# Fitting a helical minibinder to a PTS IIB subunit

The site posed a problem of mixed chemistry. A glycine-rich loop ran into the start of a helix, exposing backbone groups that need hydrogen-bond partners once water is displaced, while a neighbouring patch combined aliphatic and charged side chains. The target was the lactose/cellobiose-specific IIB subunit of a phosphotransferase system (PTS) from Anaerofustis.

Target sequence: MITVLVVCGSGVATSTLASEKLKSLCKDENIEIDTYQCKTSDAKARKKMIDPDIIVTTTNMNEEFDIPVINGKALISEVGIKEFKLEFFEAMVKLLGSKSSSVQNG

Starting minibinder, 94 residues: SEEEVEREIRRLFRERGVPREDAERFIRFLRRNEDDRDEIEHLVEIIERYFEGDEEERRPYRRGAEAILEELVEVHGEEGEELREIIERLLENR

Structure prediction before any mutation:
């Protein structure tokens, strides 16, 4: 199962909306995901504790991580949602393919 | 760009019959709060789509705008609430 960390600015309203929209998009593709939310200030600690497969942001984030970080502002606005979906699901396919290959290894 | 966003704010308010003073207050918020520029530019894009869409298409845009405004209120308190009131007047003016 793919785990997504959804990162917002100082508040949480946009990450809640983004998480809901993201789960809906995944359900349309018959993919179930776990989502967790945090603020940008907590992202480093949350990434370490949750060990997510991918980060989706609702604002610009300057921090770099060793996992994919995808700009998810389109989840809030619908503007650029087609491009977001292509980027996000391309990453999902790679993650699902990788997990399938190594499932028995742990 | 900032200049394009400011022009679009003035255009949106004028086309909807909302006082120019409200447009200028919104622009002053944008200029004063550079750390929020990305979110504010995003808000403007949502509002543009809200007015371009059919009624069925408007709900996601309204939800998106409300989420950004709620977040700005969380961060800026009264200044954010003033912006929310301005935007609510804009969105209610059909």
């Amino acid at each position: 199962m793919i785990t997504v960390l959804v990162v917002c600015g100082s508040g949480v309203a946009t990450s809640t909306l983004a998480s809901e929209k993201l789960k809906s998009l995944c359900k349309d593709e018959n993919i179930e995901i776990d989502t967790y939310q945090c603020k940008t200030s907590d992202a480093k600690a949350r990434k370490k504790m949750i060990d997510p497969d991918i980060i989706v942001t609702t604002t610009n984030m300057n921090e770099e991580f060793d996992i994919p970080v995808i700009n998810g502002k389109a989840l809030i606005s619908e503007v650029g949602i087609k491009e977001f979906k292509l980027e996000f699901f391309e990453a999902m396919v790679k993650l699902l393919g990788s997990k399938s290959s190594s499932v028995q290894n742990g | 760009s900032e200049e394009e966003v400011e022009r679009e704010i003035r255009r949106l308010f004028r086309e909807r019959g909302v006082p120019r003073e409200d447009a200028e207050r919104f622009i002053r918020f944008l200029r004063r709060n550079e750390d929020d520029r990305d979110e504010i530019e995003h808000l403007v894009e949502i509002i543009e789509r809200y007015f371009e869409g059919d009624e069925e298409e408007r709900r996601p845009y309204r939800r998106g705008a409300e989420a950004i405004l709620e977040e700005l209120v969380e961060v800026h308190g009264e200044e954010g609430e003033e912006l929310r009131e301005i935007i609510e007047r804009l969105l209610e003016n059909r």

All structures and binding effects here were computed rather than measured, and may be mistaken.

The binder met the target with helices 3 and 4. Helix 3 lay against target N60 and the stretch from K73 to V79, while helix 4 reached from target E78 to the loop and helix start at G11 to T14. Each candidate was made from the running best, initially the starting design.

## Helix 4 and the glycine-rich loop

The first candidate, I68Q+E70Y, changed two residues of helix 4: I68 had rested against target I76, and E70 against target A13. By the model, it was far less likely to bind, and the starting design stayed in place. No reliable bound arrangement emerged, so there were no new contacts to read. A polar glutamine may have spoiled the hydrophobic pairing of two isoleucines, although its effect could not be separated from the tyrosine's.

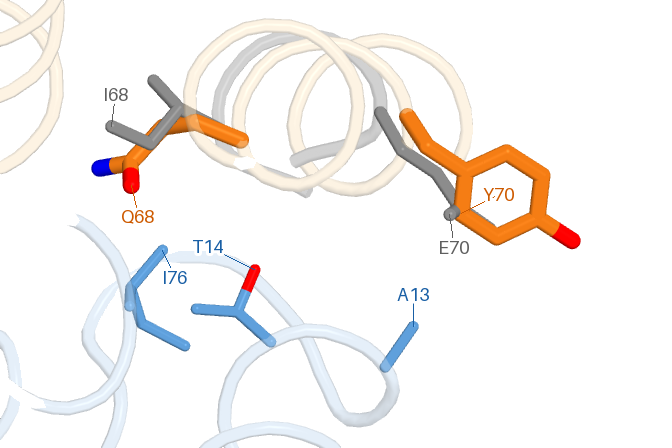
Binder edits I68Q+E70Y near target A13, T14 and I76, with old side chains in gray, new ones in orange and target residues in blue. In every panel, a dashed line is a polar contact in that particular model; some don't hold up in repeat predictions, and the text doesn't count them.

Next came H42Y+E71D. On helix 3, H42 had touched target K73, I76 and S77, hydrogen-bonding to the serine. Binder E71 had lain against target G11 and T14, bonding to both the backbone and side chain of T14. Predicted affinity was about unchanged, and the pair was not kept.

Y42 retained the bond to target S77, added one to the K73 backbone and reached V79, but left I76. D71 bonded to the backbone of target V12, A13 and T14 as well as the T14 hydroxyl. Binder E45 also met target V79, and binder A67 met target A13. With so much rearranged for no net gain, the edits might have been individually neutral or opposed.

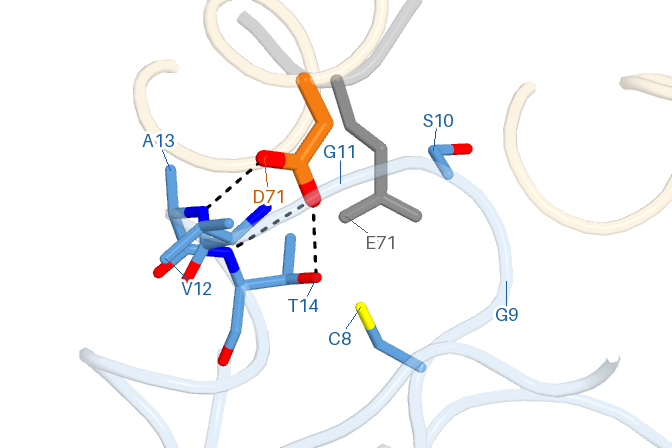
The E71D edit of H42Y+E71D, beside target residues C8 through T14.

E71D was then tried alone, again replacing the glutamate that touched target G11 and T14. This edit was expected to enhance affinity, and it gave the new running best.

D71 again accepted hydrogen bonds from the backbone of target V12, A13 and T14 and bonded to the T14 side chain, while binder A67 gained contact with target A13. Backbone NH groups at the start of a helix make a natural nest for an anion, and aspartate, one methylene shorter than glutamate, probably seated its carboxylate there more neatly. The comparison also implied that H42Y had cancelled this benefit in the preceding candidate.

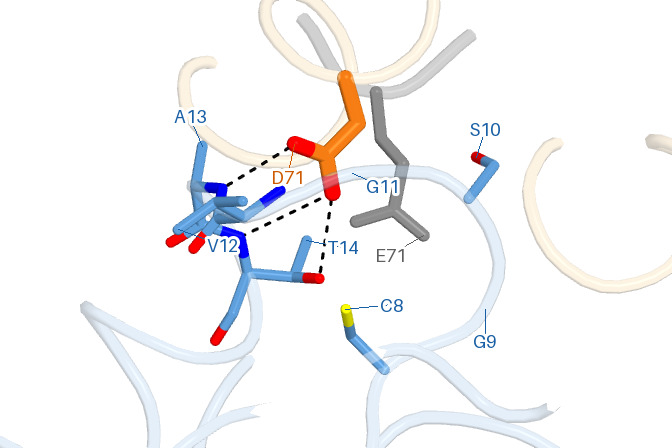
E71D alone, beside the target segment from C8 to T14.

## The edge at target E78 and V79

R49V replaced a long, charged residue of helix 3 that had leaned on target V79. The model found the candidate about as likely to bind as the running best, so R49 remained. The valine still touched target V79. Binder D71 gained contact with target T14, while binder H42 lost a bond to the target K73 backbone and binder V75 parted from target S10. Arginine's charge apparently contributed little here.

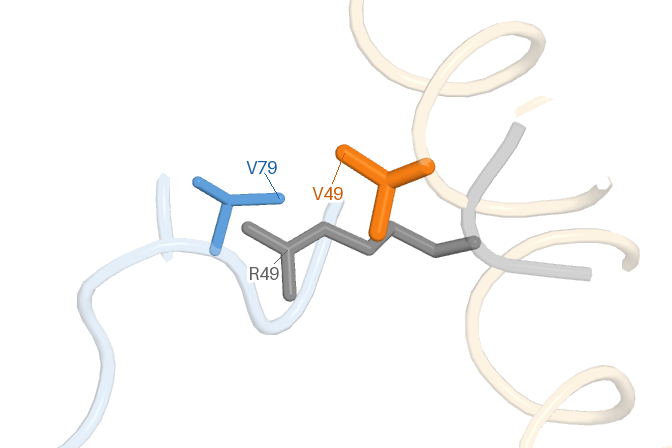
R49V on binder helix 3, next to target V79.

In P60L+Y61R, two neighbours on helix 4 changed together. P60 had contacted target E78, and Y61 both S77 and E78. The candidate was more likely to bind, by the model, and both edits joined E71D in the running best.

L60 kept the contact with target E78, while R61 hydrogen-bonded to that residue's backbone and touched V79. Binder V75 lost its contact with target S10. Leucine may have suited the helix better than proline, and arginine brought positive charge near an acidic residue, though no salt bridge was modelled. Neither edit was tested alone.

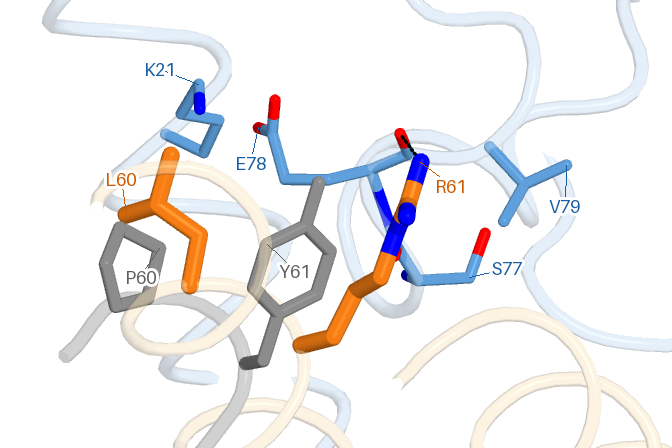
P60L+Y61R with target K21, S77, E78 and V79.

## The central face, from target A13 to I76

A67Y put an aromatic ring where a methyl group had sat against target A13 and T14. It was expected to reduce affinity and was dropped. Y67 held both contacts and extended to target L17, but binder R61 lost its bond to the target E78 backbone. The extra bulk plausibly shifted helix 4 enough to disturb a contact farther along it.

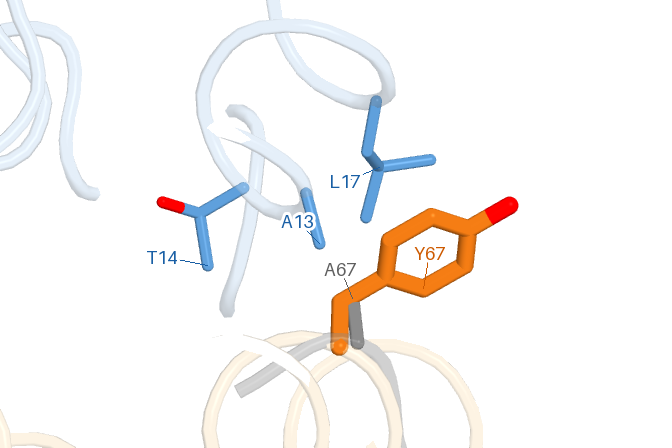
A67Y beside target A13, T14 and L17.

The following candidate, H42K, replaced a histidine that in the running best touched target K73 and I76. Expected affinity stayed roughly level, and the edit was not carried forward. K42 bonded to the backbone of target T58 and remained against K73, but no longer reached I76. The new bond may have been offset by lost packing, or by bringing two lysines together.

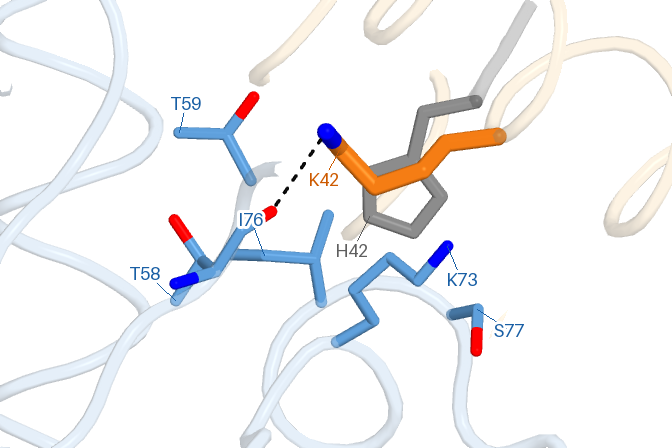
H42K among target T58, T59, K73, I76 and S77.

With E70F, a glutamate lying against target A13 became a phenylalanine. Binding was about as likely as before, by the model, and the running best stood. F70 touched the same alanine, and binder R63 gained contact with target L17. Since an acid and an aromatic ring served similarly, this position seemed to make few chemical demands.

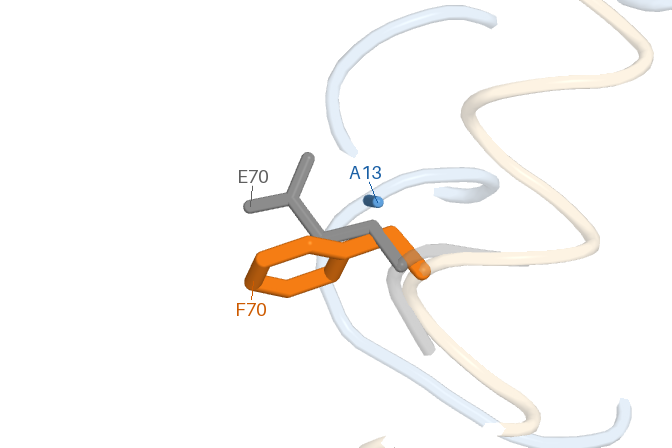
E70F next to target A13.

G64W placed the largest side chain where a glycine of helix 4 had only grazed target L17 and I76. A large reduction in affinity was predicted, so the glycine stayed.

W64 itself made broad contact, with target T14, L17, A18, L75 and I76. Binder H42 gained a bond to the target T58 backbone, and binder I46 moved from target S77 to I76. However, binder L60 and R61 lost their packing and backbone bond at target E78. Glycine probably allowed the helix a close approach, and tryptophan could be accommodated only by displacing other parts of the interface.

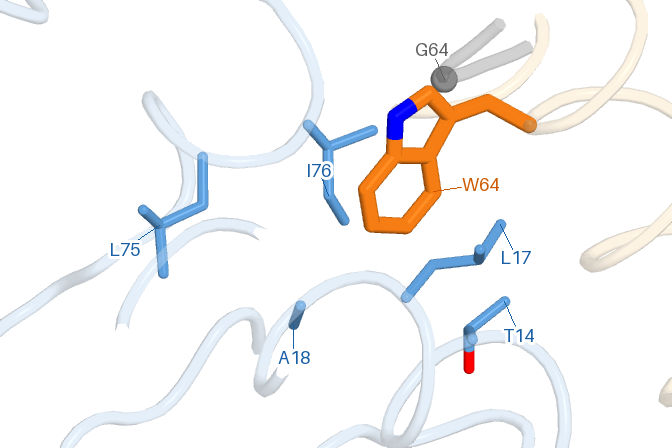
G64W with target T14, L17, A18, L75 and I76.

## The loop contacts and their neighbours

G64L+D71S combined another edit of that glycine, at the fringe of target L17 and I76, with replacement of the aspartate. In the running best, D71 had touched target S10, G11 and A13 and bonded to the backbone from G11 to T14 and to the T14 hydroxyl. The model made this candidate much less likely to bind, and it was discarded. It could not be placed on the target with confidence. Serine lacks the charge and paired oxygens that suited the loop, and leucine may have crowded the interface; either could have been responsible.

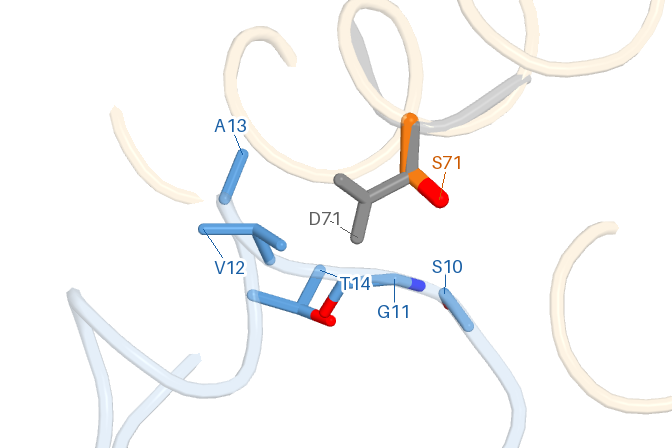
The D71S edit of G64L+D71S, laid onto the earlier design's pose beside target S10 through T14.

E39R+R63P edited both helices. E39 had touched target G9, while R63 had been only marginally in contact with target L17 and E20. Together the edits were expected to reduce affinity sharply, and neither was kept. No dependable complex was obtained. Proline within a helix removes a backbone hydrogen bond and can kink it, and arginine may have been a poor match for a loop suited to anions. Both explanations remained conjecture.

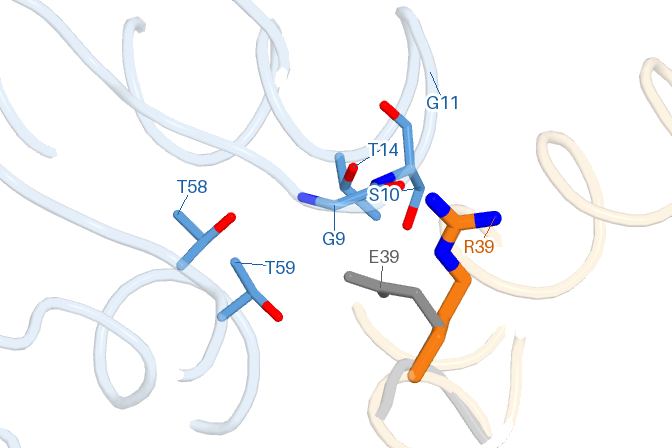
The E39R edit of E39R+R63P, overlaid on the earlier design's pose near target G9, S10, G11, T14, T58 and T59.

Two aspartates were exchanged in D38Q+D71I. D38 had hydrogen-bonded to target T59 and N60 and formed a salt bridge with K73, and D71 had held the target backbone from G11 to T14. Binding became far less likely, by the model, leaving the running best unchanged. The binder's position was too uncertain to assign contacts. An isoleucine side chain cannot accept hydrogen bonds, so the loop presumably lost its partner, and removing the charge at position 38 may have added to the cost.

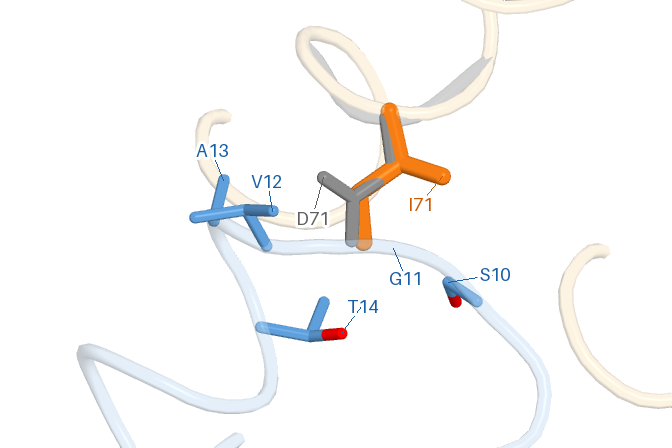
The D71I edit of D38Q+D71I, superimposed on the earlier design's pose with target S10 through T14.

## Helices 3 and 4 around target T14, I76 and S77

I46E+I68Y replaced two isoleucines, I46 against target S77 and I68 against target T14 and I76. The pair was set aside after a steep fall in expected affinity. The model settled on no trustworthy arrangement. Burying a glutamate is costly without a compensating partner, and tyrosine may have been too large for position 68, but their shares of the loss were unknown.

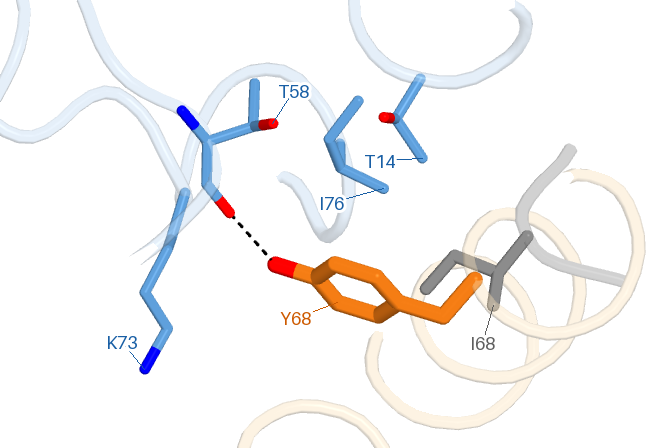
The I68Y edit of I46E+I68Y, with target T14, T58, K73 and I76.

E39D+A67R shortened the acid touching target G9 and lengthened the residue facing target A13 and T14. This candidate was less likely to bind, by the model, and was not adopted. D39 hydrogen-bonded to target S10, R67 kept the alanine's contacts and added target L17, and binder R63 also met L17. These gains did not explain the decline. Together with A67Y, the result hinted that position 67 preferred a small residue, although E39D could also have contributed.

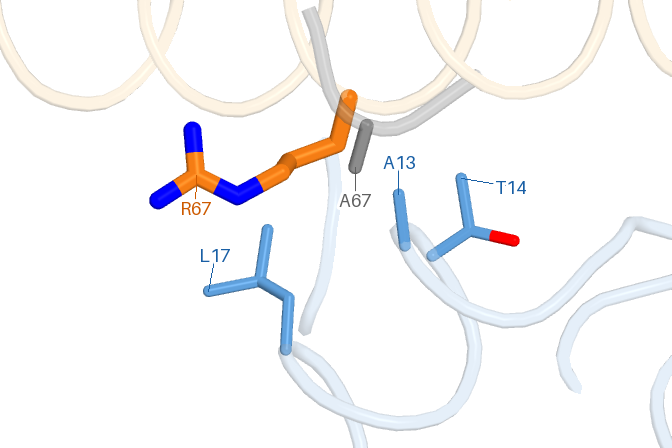
The A67R edit of E39D+A67R, beside target A13, T14 and L17.

H42Y+I68F introduced larger rings at two positions that shared target I76, with H42 also touching target K73 and I68 target T14. The edits were expected to reduce affinity greatly, and the running best was retained.

Y42 bonded to target S77 and the backbone of K73 and V79, but left I76. F68 kept the isoleucine's contacts and added target K73. As with G64W, binder L60 and R61 lost their hold on target E78. Bulk in the centre may again have levered the edge away, consistent with the earlier sign that Y42 carried a cost.

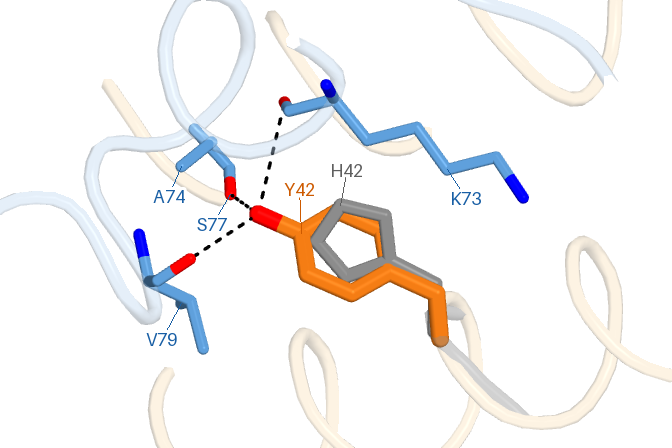
The H42Y edit of H42Y+I68F near target K73, A74, S77 and V79, with the old binder laid onto the new pose.

I46Q changed only the isoleucine resting on target S77. By the model, that made binding much less likely, and I46 stayed. There was no credible complex to inspect. Although its target neighbour was a serine, the position seemed to need a hydrophobic side chain, perhaps also to support the binder's own helix packing. That reading fitted the candidate containing I46E as well.

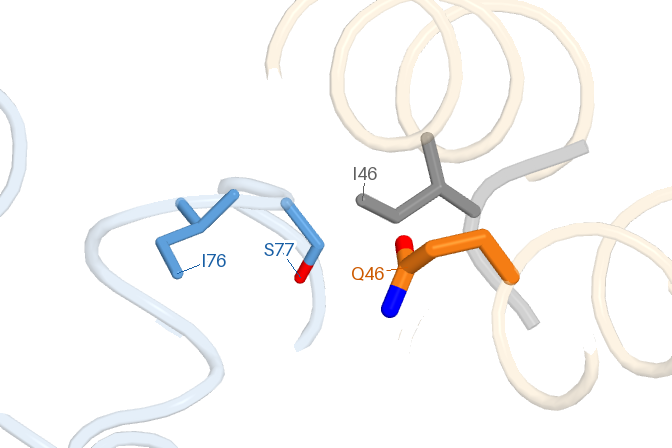
I46Q beside target I76 and S77.

H42L+R49A made two edits on helix 3, where H42 had contacted target K73 and I76, and R49 target V79. The combination was expected to enhance affinity and became the running best.

L42 preserved both of the histidine's contacts, whereas A49 only brushed target V79. Leucine plausibly matched target I76 and the aliphatic stem of K73 without burying polar atoms; tyrosine and lysine had both given up I76. Alanine favours helices, and R49V had already suggested that the arginine was dispensable. Still, the gain could be credited only to the pair.

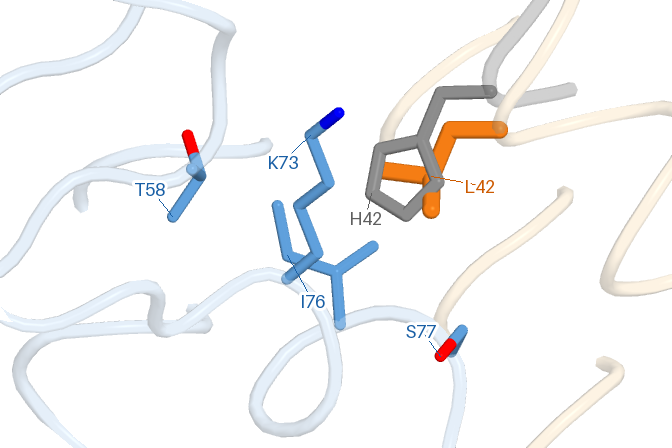
The H42L edit of H42L+R49A, with target T58, K73, I76 and S77.

## The whole interface

The best design overall carried H42L+R49A+P60L+Y61R+E71D. By the model, it was far more likely to bind than the starting design, and its interface was predicted with confidence.

Final sequence: SEEEVEREIRRLFRERGVPREDAERFIRFLRRNEDDRDEIELLVEIIEAYFEGDEEERRLRRRGAEAILEDLVEVHGEEGEELREIIERLLENR

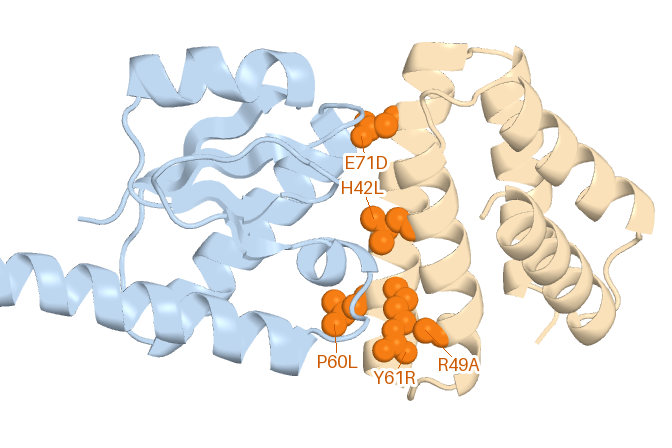
The final complex, with the target in pale blue, the binder in pale orange and side chains that differ from the start as orange spheres.

The predictions favoured a short carboxylate at binder position 71, seated against the target backbone from G11 to T14. This was the only gain traced to a single edit. Binder D38 and E39 supplied further hydrogen bonds, to target T59 and N60 and to the S10 backbone respectively, though neither was edited alone.

In the centre, the model preferred aliphatic residues of moderate size, with binder L42, I46 and I68 covering target K73, I76, S77 and T14, and small residues at binder G64 and A67. At the edge, it favoured binder L60 and R61 as a pair against target E78, while positions 49 and 70 tolerated quite different side chains.

The predictions argued against polar replacements for the two isoleucines, loss of the acids facing the target loops, proline at position 63 and large side chains in the centre, with several of these warnings resting on paired edits. Added contacts were a poor guide by themselves: bulky residues repeatedly touched more of the target while the bond to target E78 disappeared and expected affinity fell.